Side-chain edits in a nanobody designed against CcmA

The target is the cell shape determination protein CcmA from Alphaproteobacteria, possibly a single domain of it: MFSRDSDKKERSYTSSSVIGTEMQINGNIKCQGHLVLKGKVKGNIECENLNISSEGNLRGNIKSHQSVIGGNFEGDVFSESLAIESSANIKGNLYYNSLEAEPGAKLDVQFIMGLEKEKEKEKKVKSSSKNSVKASKAKGTNG

The starting binder is a nanobody (VHH): EVQLVESGGGVVQPGGSLRLSCVASRILDDSSIMAWYRQTPGNQRDWLATIVSERMIFYADSVKGRFTVSRDNAKNTVYLQMNSLRPEDTALYYCRDHDFGYWGQGTLVTVSS

This is the structural model for those sequences.
């Protein structure tokens, strides 16, 4: 429920939750804000903004508004905005409405763009660091 | 454990329409990720569509414009509306609960005259 009073008086905490390098979590994580993953997680993450740092390791699925992946990830990503940093090592399916990818990332992925892709058909960008197999075996089968 | 029950499959002529339903045994909400796949004998399952939210819906190129996925959380049900059906759409159609990795048993769609 959104009201004028909550808009005027409520302070939105700009907080980052950090899973440090020595942490290992088996389980699902829901975070309403920004989550920085430097440790290991096996499970699904839902948050507004996810940053997997270069030392981070996630095996599971991501649902977010924005994801920045700089570490090791295996699973499916569902993000409005997805950024892949040069240090990333990713295997799985990437679903996004917008994508930025730095050269150097290691990708064994399918790229699945949402309905905004009519504008991008002339700017094809493929990662040069990994093969992308498009045939039937890579299309979101099995998570 | 989540159970998924697909229904609505059948025999239809080319150009026809079918609506598939998938009822989940768990409560679906706006954070649930649900998907449709299909499979022909001897082949891997092909992804068709995924509904993540009203603003994040994804389709395979082979069905874009012909198939529409939707969700009714009050009924714990995901739908696949299939229009302009072609013989190559003949397959066993599966619902998948992506959050937990469960599959339904499938519902058969046959497109032939």
């Amino acid at each position: 429920m959104f009201s004028r009073d909550s808009d005027k008086k409520e302070r939105s905490y700009t907080s980052s939750s950090v899973i440090g390098t020595e942490m290992q979590i088996n389980g699902n994580i829901k975070c309403q804000g920004h989550l920085v993953l430097k440790g290991k997680v096996k499970g699904n993450i839902e948050c507004e903004n996810l940053n997997i740092s270069s030392e981070g390791n996630l095996r599971g699925n991501i649902k977010s508004h924005q994801s920045v992946i700089g570490g090791n990830f295996e699973g499916d990503v569902f993000s409005e905005s997805l950024a892949i940093e040069s240090s990333a090592n990713i295997k799985g399916n990437l679903y996004y409405n917008s994508l930025e990818a730095e050269p150097g990332a290691k990708l064994d992925v399918q790229f699945i763009m949402g309905l905004e892709k009519e504008k991008e058909k002339e700017k094809k960008v493929k990662s040069s660091s990994k093969n992308s197999v498009k045939a039937s075996k890579a299309k979101g089968t099995n998570g | 454990e989540v159970q998924l029950v697909e229904s609505g499959g059948g025999v239809v002529q080319p150009g026809g329409s079918l609506r598939l339903s998938c009822v989940a045994s768990r409560i679906l909400d706006d954070s649930s990720i649900m998907a449709w796949y299909r499979q022909t004998p001897g082949n891997q399952r092909d992804w068709l569509a995924t509904i993540v939210s009203e603003r994040m819906i994804f389709y395979a190129d082979s069905v874009k414009g012909r198939f529409t996925v939707s969700r009714d959380n009050a009924k714990n049900t995901v739908y696949l509306q299939m229009n302009s059906l072609r013989p190559e759409d003949t397959a066993l159609y599966y619902c998948r609960d992506h959050d937990f990795g469960y599959w339904g048993q499938g519902t058969l769609v046959t497109v032939s005259s």

The site lies mostly on the target's strands. It runs from a polar patch of Asn44, Asn61, Lys63 and Asp76, across Phe78, Tyr95 and Ile112, to a helix carrying Leu115 and Glu118. The nanobody meets it with all three CDR loops and framework Trp47. Numbering is sequential along each chain and follows no antibody scheme.

Every structure here is predicted, and every binding outcome is inferred from those models, with nothing measured. Each trial edits the best design so far, called the parent, and is compared with it.

Trial 1. F58T replaces the binder's Phe58, a CDR2 residue that lies against target Tyr95, Tyr96, Ile112, Met113 and Gly114. Predicted binding is weaker, and the parent stays. The variant cannot be placed confidently on the target. A small, polar threonine probably cannot cover the largely nonpolar surface under the ring.

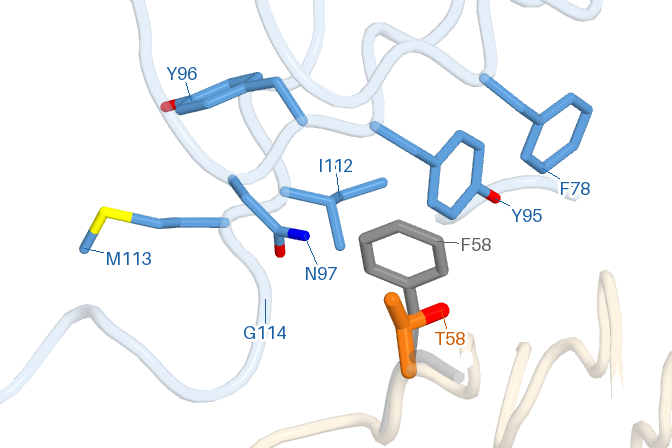
F58T laid onto the parent's pose near target Tyr95, Tyr96 and Ile112, with the old side chain gray, the new one orange and target residues blue. Dashes in these pictures mark polar contacts in a single prediction; the discussion ignores those that don't recur across predictions.

Trial 2. R55Q removes a positive charge from CDR2, where Arg55 only grazes target Glu80 and Asn97. The modelled interaction is essentially unchanged, and the edit is not kept. Glutamine brushes the same residues and Glu116, which suggests that the arginine gains little from the nearby acid.

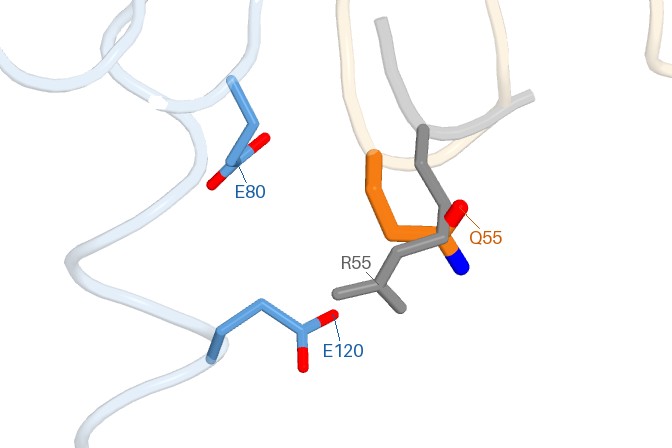
R55Q with target Glu80 and Glu120.

Trial 3. I33Y puts an aromatic ring in CDR1, where Ile33 rests on target Lys63 and Phe78. The variant is inferior by the score and is dropped. No reliable pose emerges, but tyrosine may be too bulky for the space that isoleucine occupies.

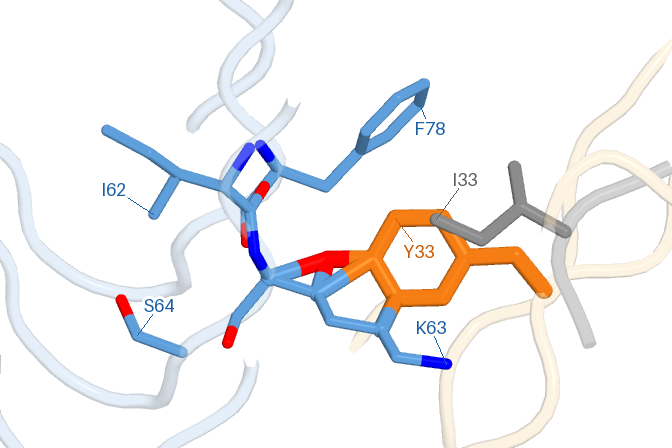
I33Y with target Ile62, Lys63, Ser64 and Phe78.

Trial 4. I57S changes a CDR2 isoleucine that makes only glancing contact with target Leu115. Predicted binding is about the same, so the parent stands. Serine lightly touches target Gly114 and Leu115, and the pose shifts: binder Lys64 gains a salt bridge to target Glu118, while binder Met56 leaves target Glu80. These changes may offset each other.

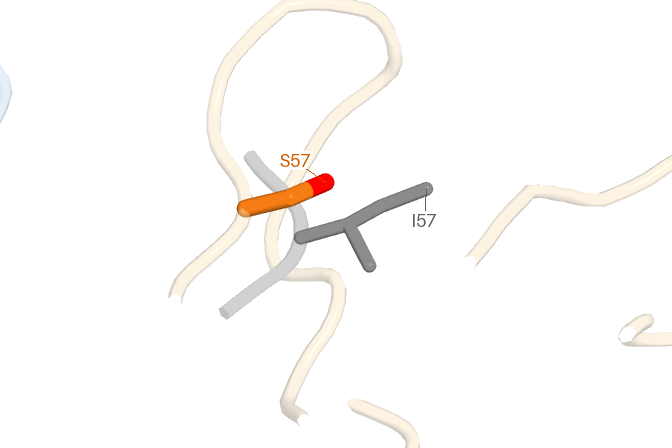
I57S, with no target residue close enough to be drawn.

Trial 5. H98N alters CDR3, where His98 hydrogen-bonds to target Asn61 and Asp76 and packs against both and Phe78. The edit is computed to be unfavorable, and histidine stays. The complex no longer has a trustworthy pose. Asparagine can also form hydrogen bonds, so the missing feature may be the reach or flat surface of the imidazole ring.

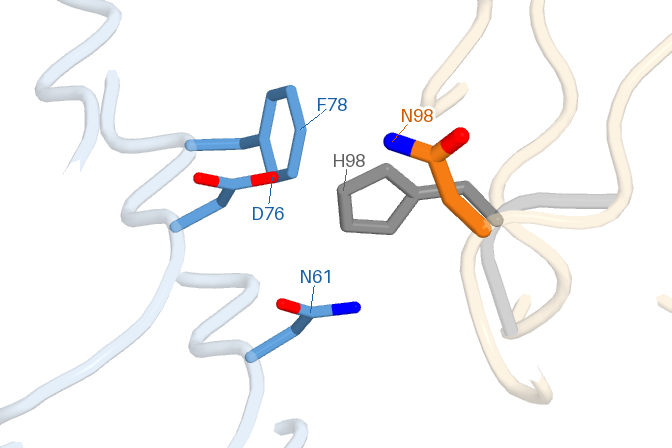
H98N with target Asn61, Asp76 and Phe78.

Trial 6. F58I puts a branched aliphatic side chain in place of the binder ring that covers target Tyr95, Tyr96 and Ile112 through Gly114. The modelled interaction gets weaker, and the edit is discarded. With the placement uncertain, the likely reading is that hydrophobicity alone cannot replace a flat aromatic face.

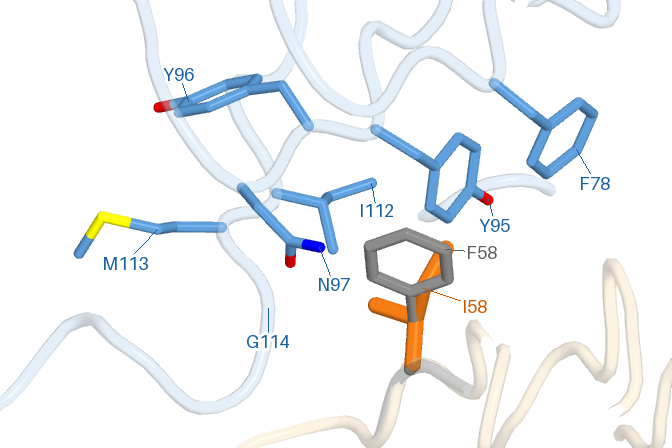
F58I laid onto the parent's pose, with target Tyr95, Tyr96 and Ile112 through Gly114.

Trial 7. Y59M changes a CDR2 tyrosine that has no consistent contact with the target. Predicted binding is stronger, and this variant becomes the parent. Met59 settles against target Leu115, and the binder's framework Lys64 gains a salt bridge to target Glu118. A flexible, nonpolar side chain probably reaches the leucine more easily than a rigid ring. The same salt bridge brings no net gain in trial 4, which hints that the new packing matters.

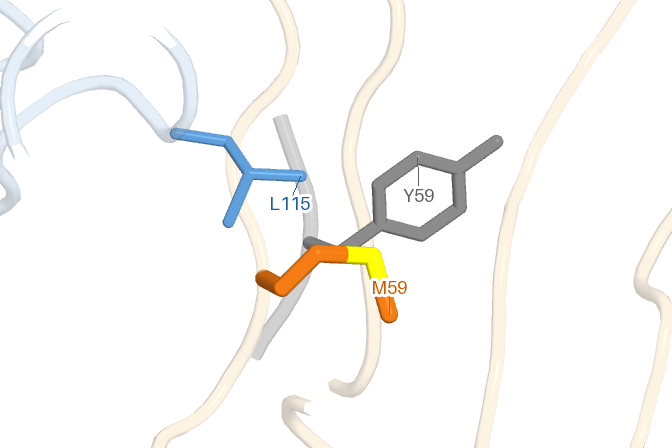
Y59M with target Leu115.

Trial 8. F58L substitutes leucine for binder Phe58, which still sits on target Tyr95, Tyr96 and Ile112 through Gly114. By the score it is far inferior, so the Y59M parent remains. The model finds no convincing arrangement for the pair. Leucine branches at the same carbon as phenylalanine, but is smaller and not planar, and presumably fits this surface poorly.

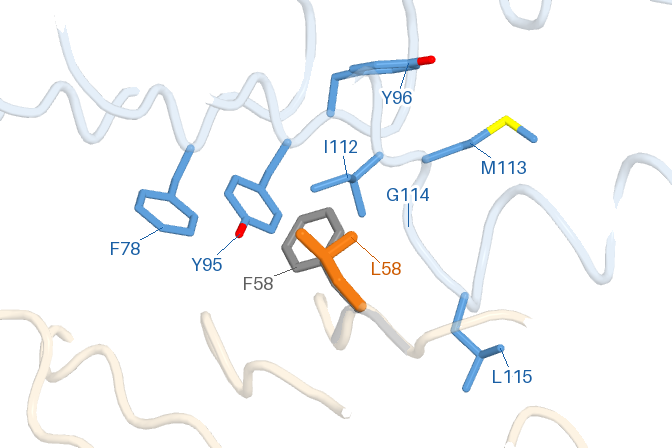
F58L laid onto the parent's pose, with target Phe78, Tyr95, Tyr96 and Ile112 through Leu115.

Trial 9. D99M exchanges an acid in CDR3 for a longer, neutral side chain, at a spot where the parent's Asp99 just skims target Asn44. The modelled interaction gets much stronger, and the edit is carried forward. Met99 lies along target Asn44, Asn61, Ile62 and Lys63, with hydrogen bonds involving backbone to both asparagines. Elsewhere, binder Lys64 gains packing against target Leu115, and binder His98 against target Tyr95. Binder Ser31 and Val52 lose contacts with target Lys63, as binder Thr50 does with target Phe78. Methionine probably suits this polar-looking patch because it can cover the carbon-rich parts of those residues without burying a charge.

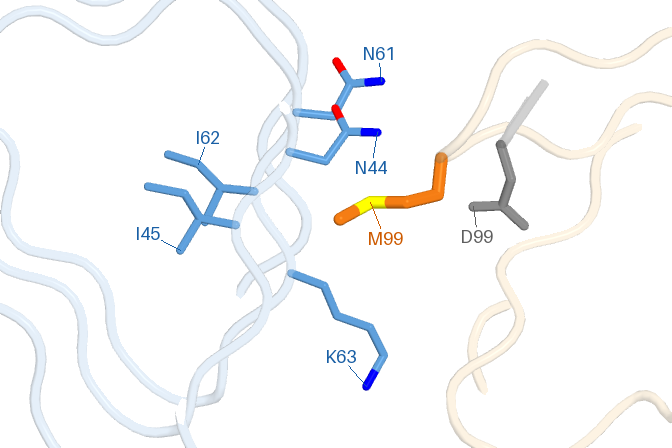
D99M with target Asn44, Ile45, Asn61, Ile62 and Lys63.

Trial 10. I57V shortens binder Ile57, which now packs against target Leu115 and shares a backbone-to-backbone hydrogen bond with it. Predicted binding holds level, and the parent is retained. Valine preserves both interactions, so the extra methyl group appears dispensable.

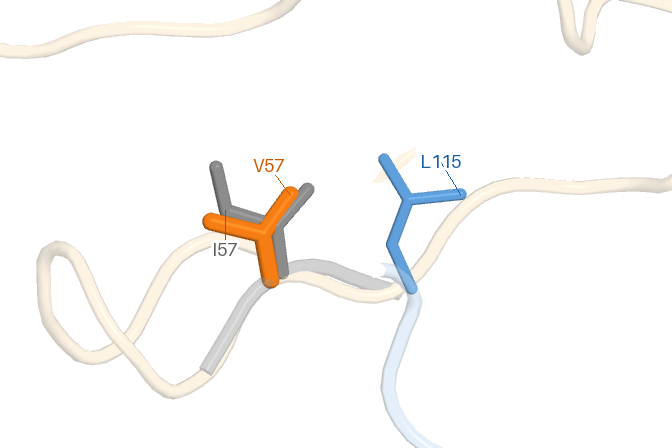
I57V with target Leu115.

Trial 11. F58L is now made in the parent carrying Met99, where the binder's ring still covers target Tyr95, Tyr96 and Ile112 through Gly114. It is computed to be strongly unfavorable and is set aside. Again there is no dependable pose, suggesting that the added CDR3 contacts cannot make up for the ring.

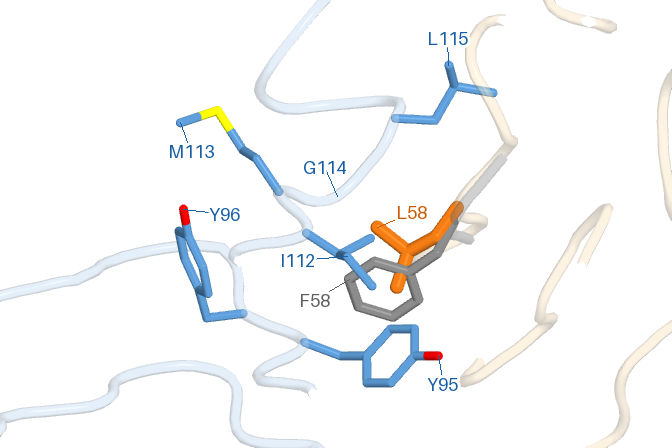
F58L laid onto the parent's pose, with target Tyr95, Tyr96 and Ile112 through Leu115.

Trial 12. M99S puts serine where binder Met99 spans target Asn44 and Asn61 through Lys63. Predicted binding is much weaker, and methionine stays. Serine hardly reaches Asn44, and the packing and backbone hydrogen bonds at this position disappear. Binder His98 also loses target Tyr95, although binder Val52 regains target Lys63. Since serine is neutral too, the gain in trial 9 probably depends on methionine's packing and not simply on removing the acid.

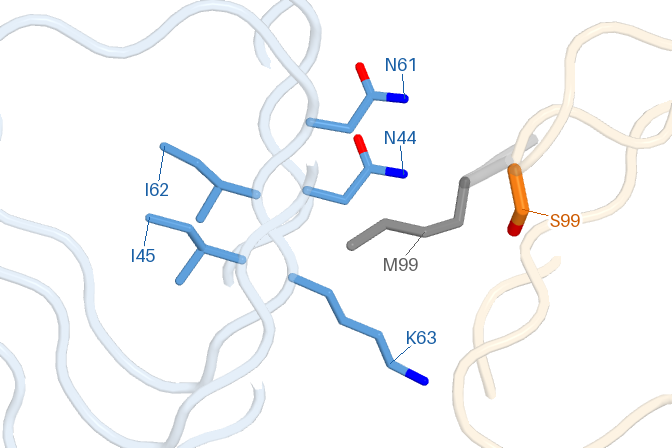
M99S with target Asn44, Ile45, Asn61, Ile62 and Lys63.

Trial 13. I33V takes a methyl group from binder Ile33, which sits against target Lys63 and Phe78. The variant is superior by the score and becomes the parent. Valine keeps the same partners, while binder Thr50 and Met99 both gain contact with target Phe78. The smaller residue may let its neighbors close in around that ring.

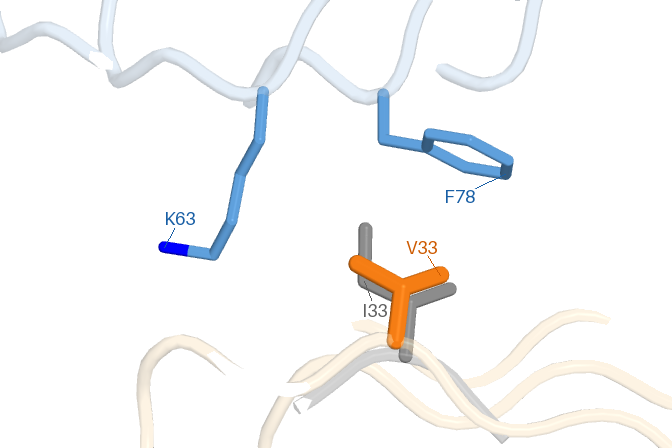
I33V with target Lys63 and Phe78.

Trial 14. I57V is applied to this parent, in which binder Ile57 meets target Leu115 through a hydrogen bond between their backbones. The modelled interaction hardly changes, and isoleucine is kept. Valine retains the bond and adds packing against Leu115, to no evident benefit. As serine is also tolerated in an earlier parent, side-chain identity seems to matter little here.

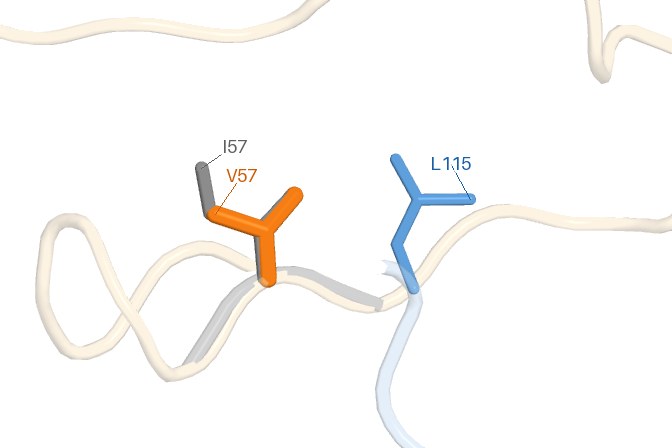
I57V beside target Leu115.

Trial 15. M99R introduces a positive charge where binder Met99 touches target Asn44, Asn61 through Lys63 and now Phe78. The result is far inferior by the score, and the parent stands. The variant has no well-defined position on the target. Arginine has ample length, but its charged tip is probably costly to bury, especially beside Lys63.

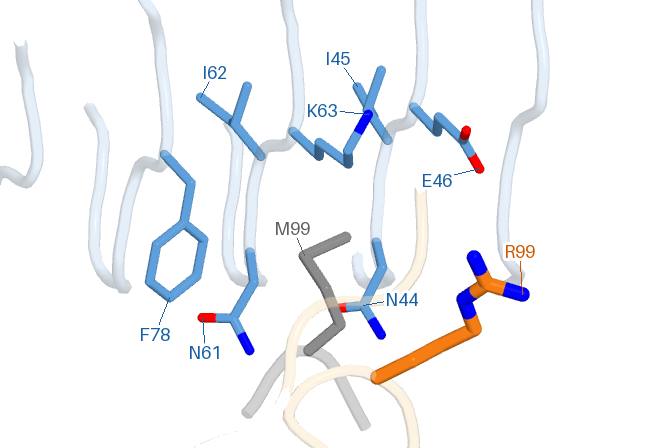
M99R laid onto the parent's pose, with target Asn44, Glu46, Asn61, Lys63 and Phe78.

Trial 16. F58W enlarges the binder ring that lies on target Tyr95, Tyr96 and Ile112 through Gly114. Predicted binding is far weaker, and phenylalanine is kept. The variant's placement is unreliable. Aromatic character alone seems insufficient, and the larger indole may not fit where phenylalanine does.

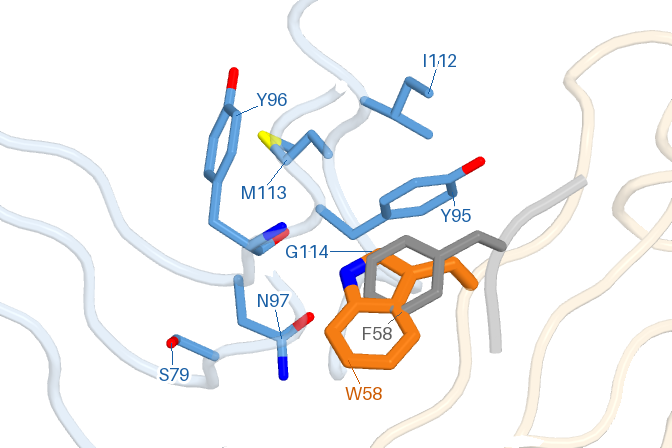
F58W with target Ser79, Tyr95 through Asn97 and Ile112 through Gly114.

Trial 17. V33W places tryptophan where binder Val33 meets target Lys63 and Phe78. The modelled interaction gets much weaker, so valine remains. The pose is too uncertain to assign contacts. Crowding would explain the whole series, in which valine is preferred to isoleucine and both large aromatics are disfavored.

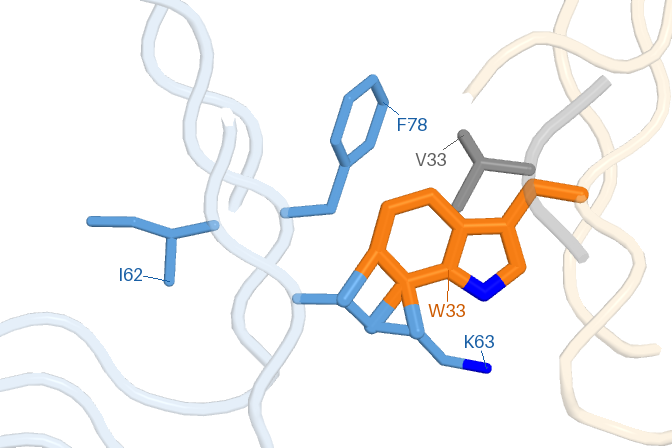
V33W with target Ile62, Lys63 and Phe78.

Trial 18. S31T adds a methyl group to binder Ser31, a CDR1 residue that lightly brushes target Glu46 and Lys63. The edit is computed to be roughly neutral and is not adopted. Threonine rests against Glu46, but this extra contact brings no clear benefit.

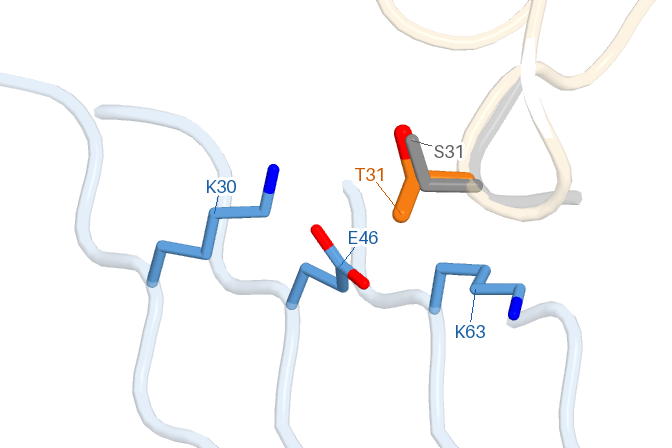
S31T with the parent laid onto the variant's pose, beside target Lys30, Glu46 and Lys63.

The best design carries Y59M, D99M and I33V. Its predicted binding is much stronger than that of the start, and its interface is modelled with confidence. Its sequence is: EVQLVESGGGVVQPGGSLRLSCVASRILDDSSVMAWYRQTPGNQRDWLATIVSERMIFMADSVKGRFTVSRDNAKNTVYLQMNSLRPEDTALYYCRDHMFGYWGQGTLVTVSS

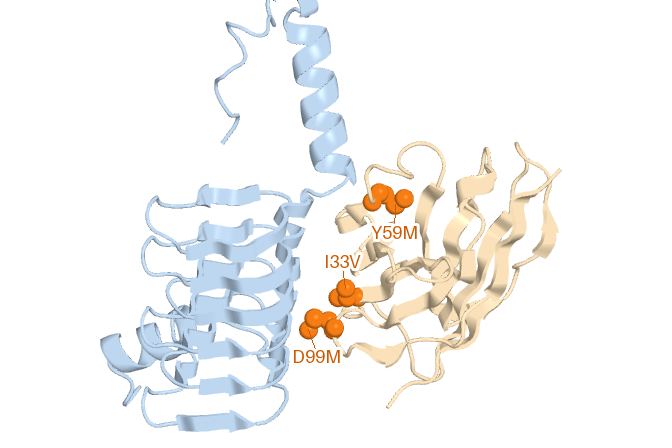
The whole final complex, with the target pale blue, the binder pale orange and the side chains changed by I33V, Y59M and D99M as orange spheres.

Against this target, the predictions favor an interface carried by binder positions 58, 98 and 99. Position 58 prefers phenylalanine over the target's Tyr95 and Ile112 surface. Position 98 favors histidine, which hydrogen-bonds to target Asp76 while lying against Phe78 and Tyr95. Position 99 suits the long, uncharged methionine along target Asn44 and Asn61 through Lys63. In support, the models favor a compact valine at 33 beside target Phe78 and a flexible methionine at 59 against target Leu115, while binder positions 31, 55 and 57 tolerate the edits tried. They argue against smaller nonaromatic residues or tryptophan at 58, asparagine at 98, short or charged residues at 99, and large aromatics at 33.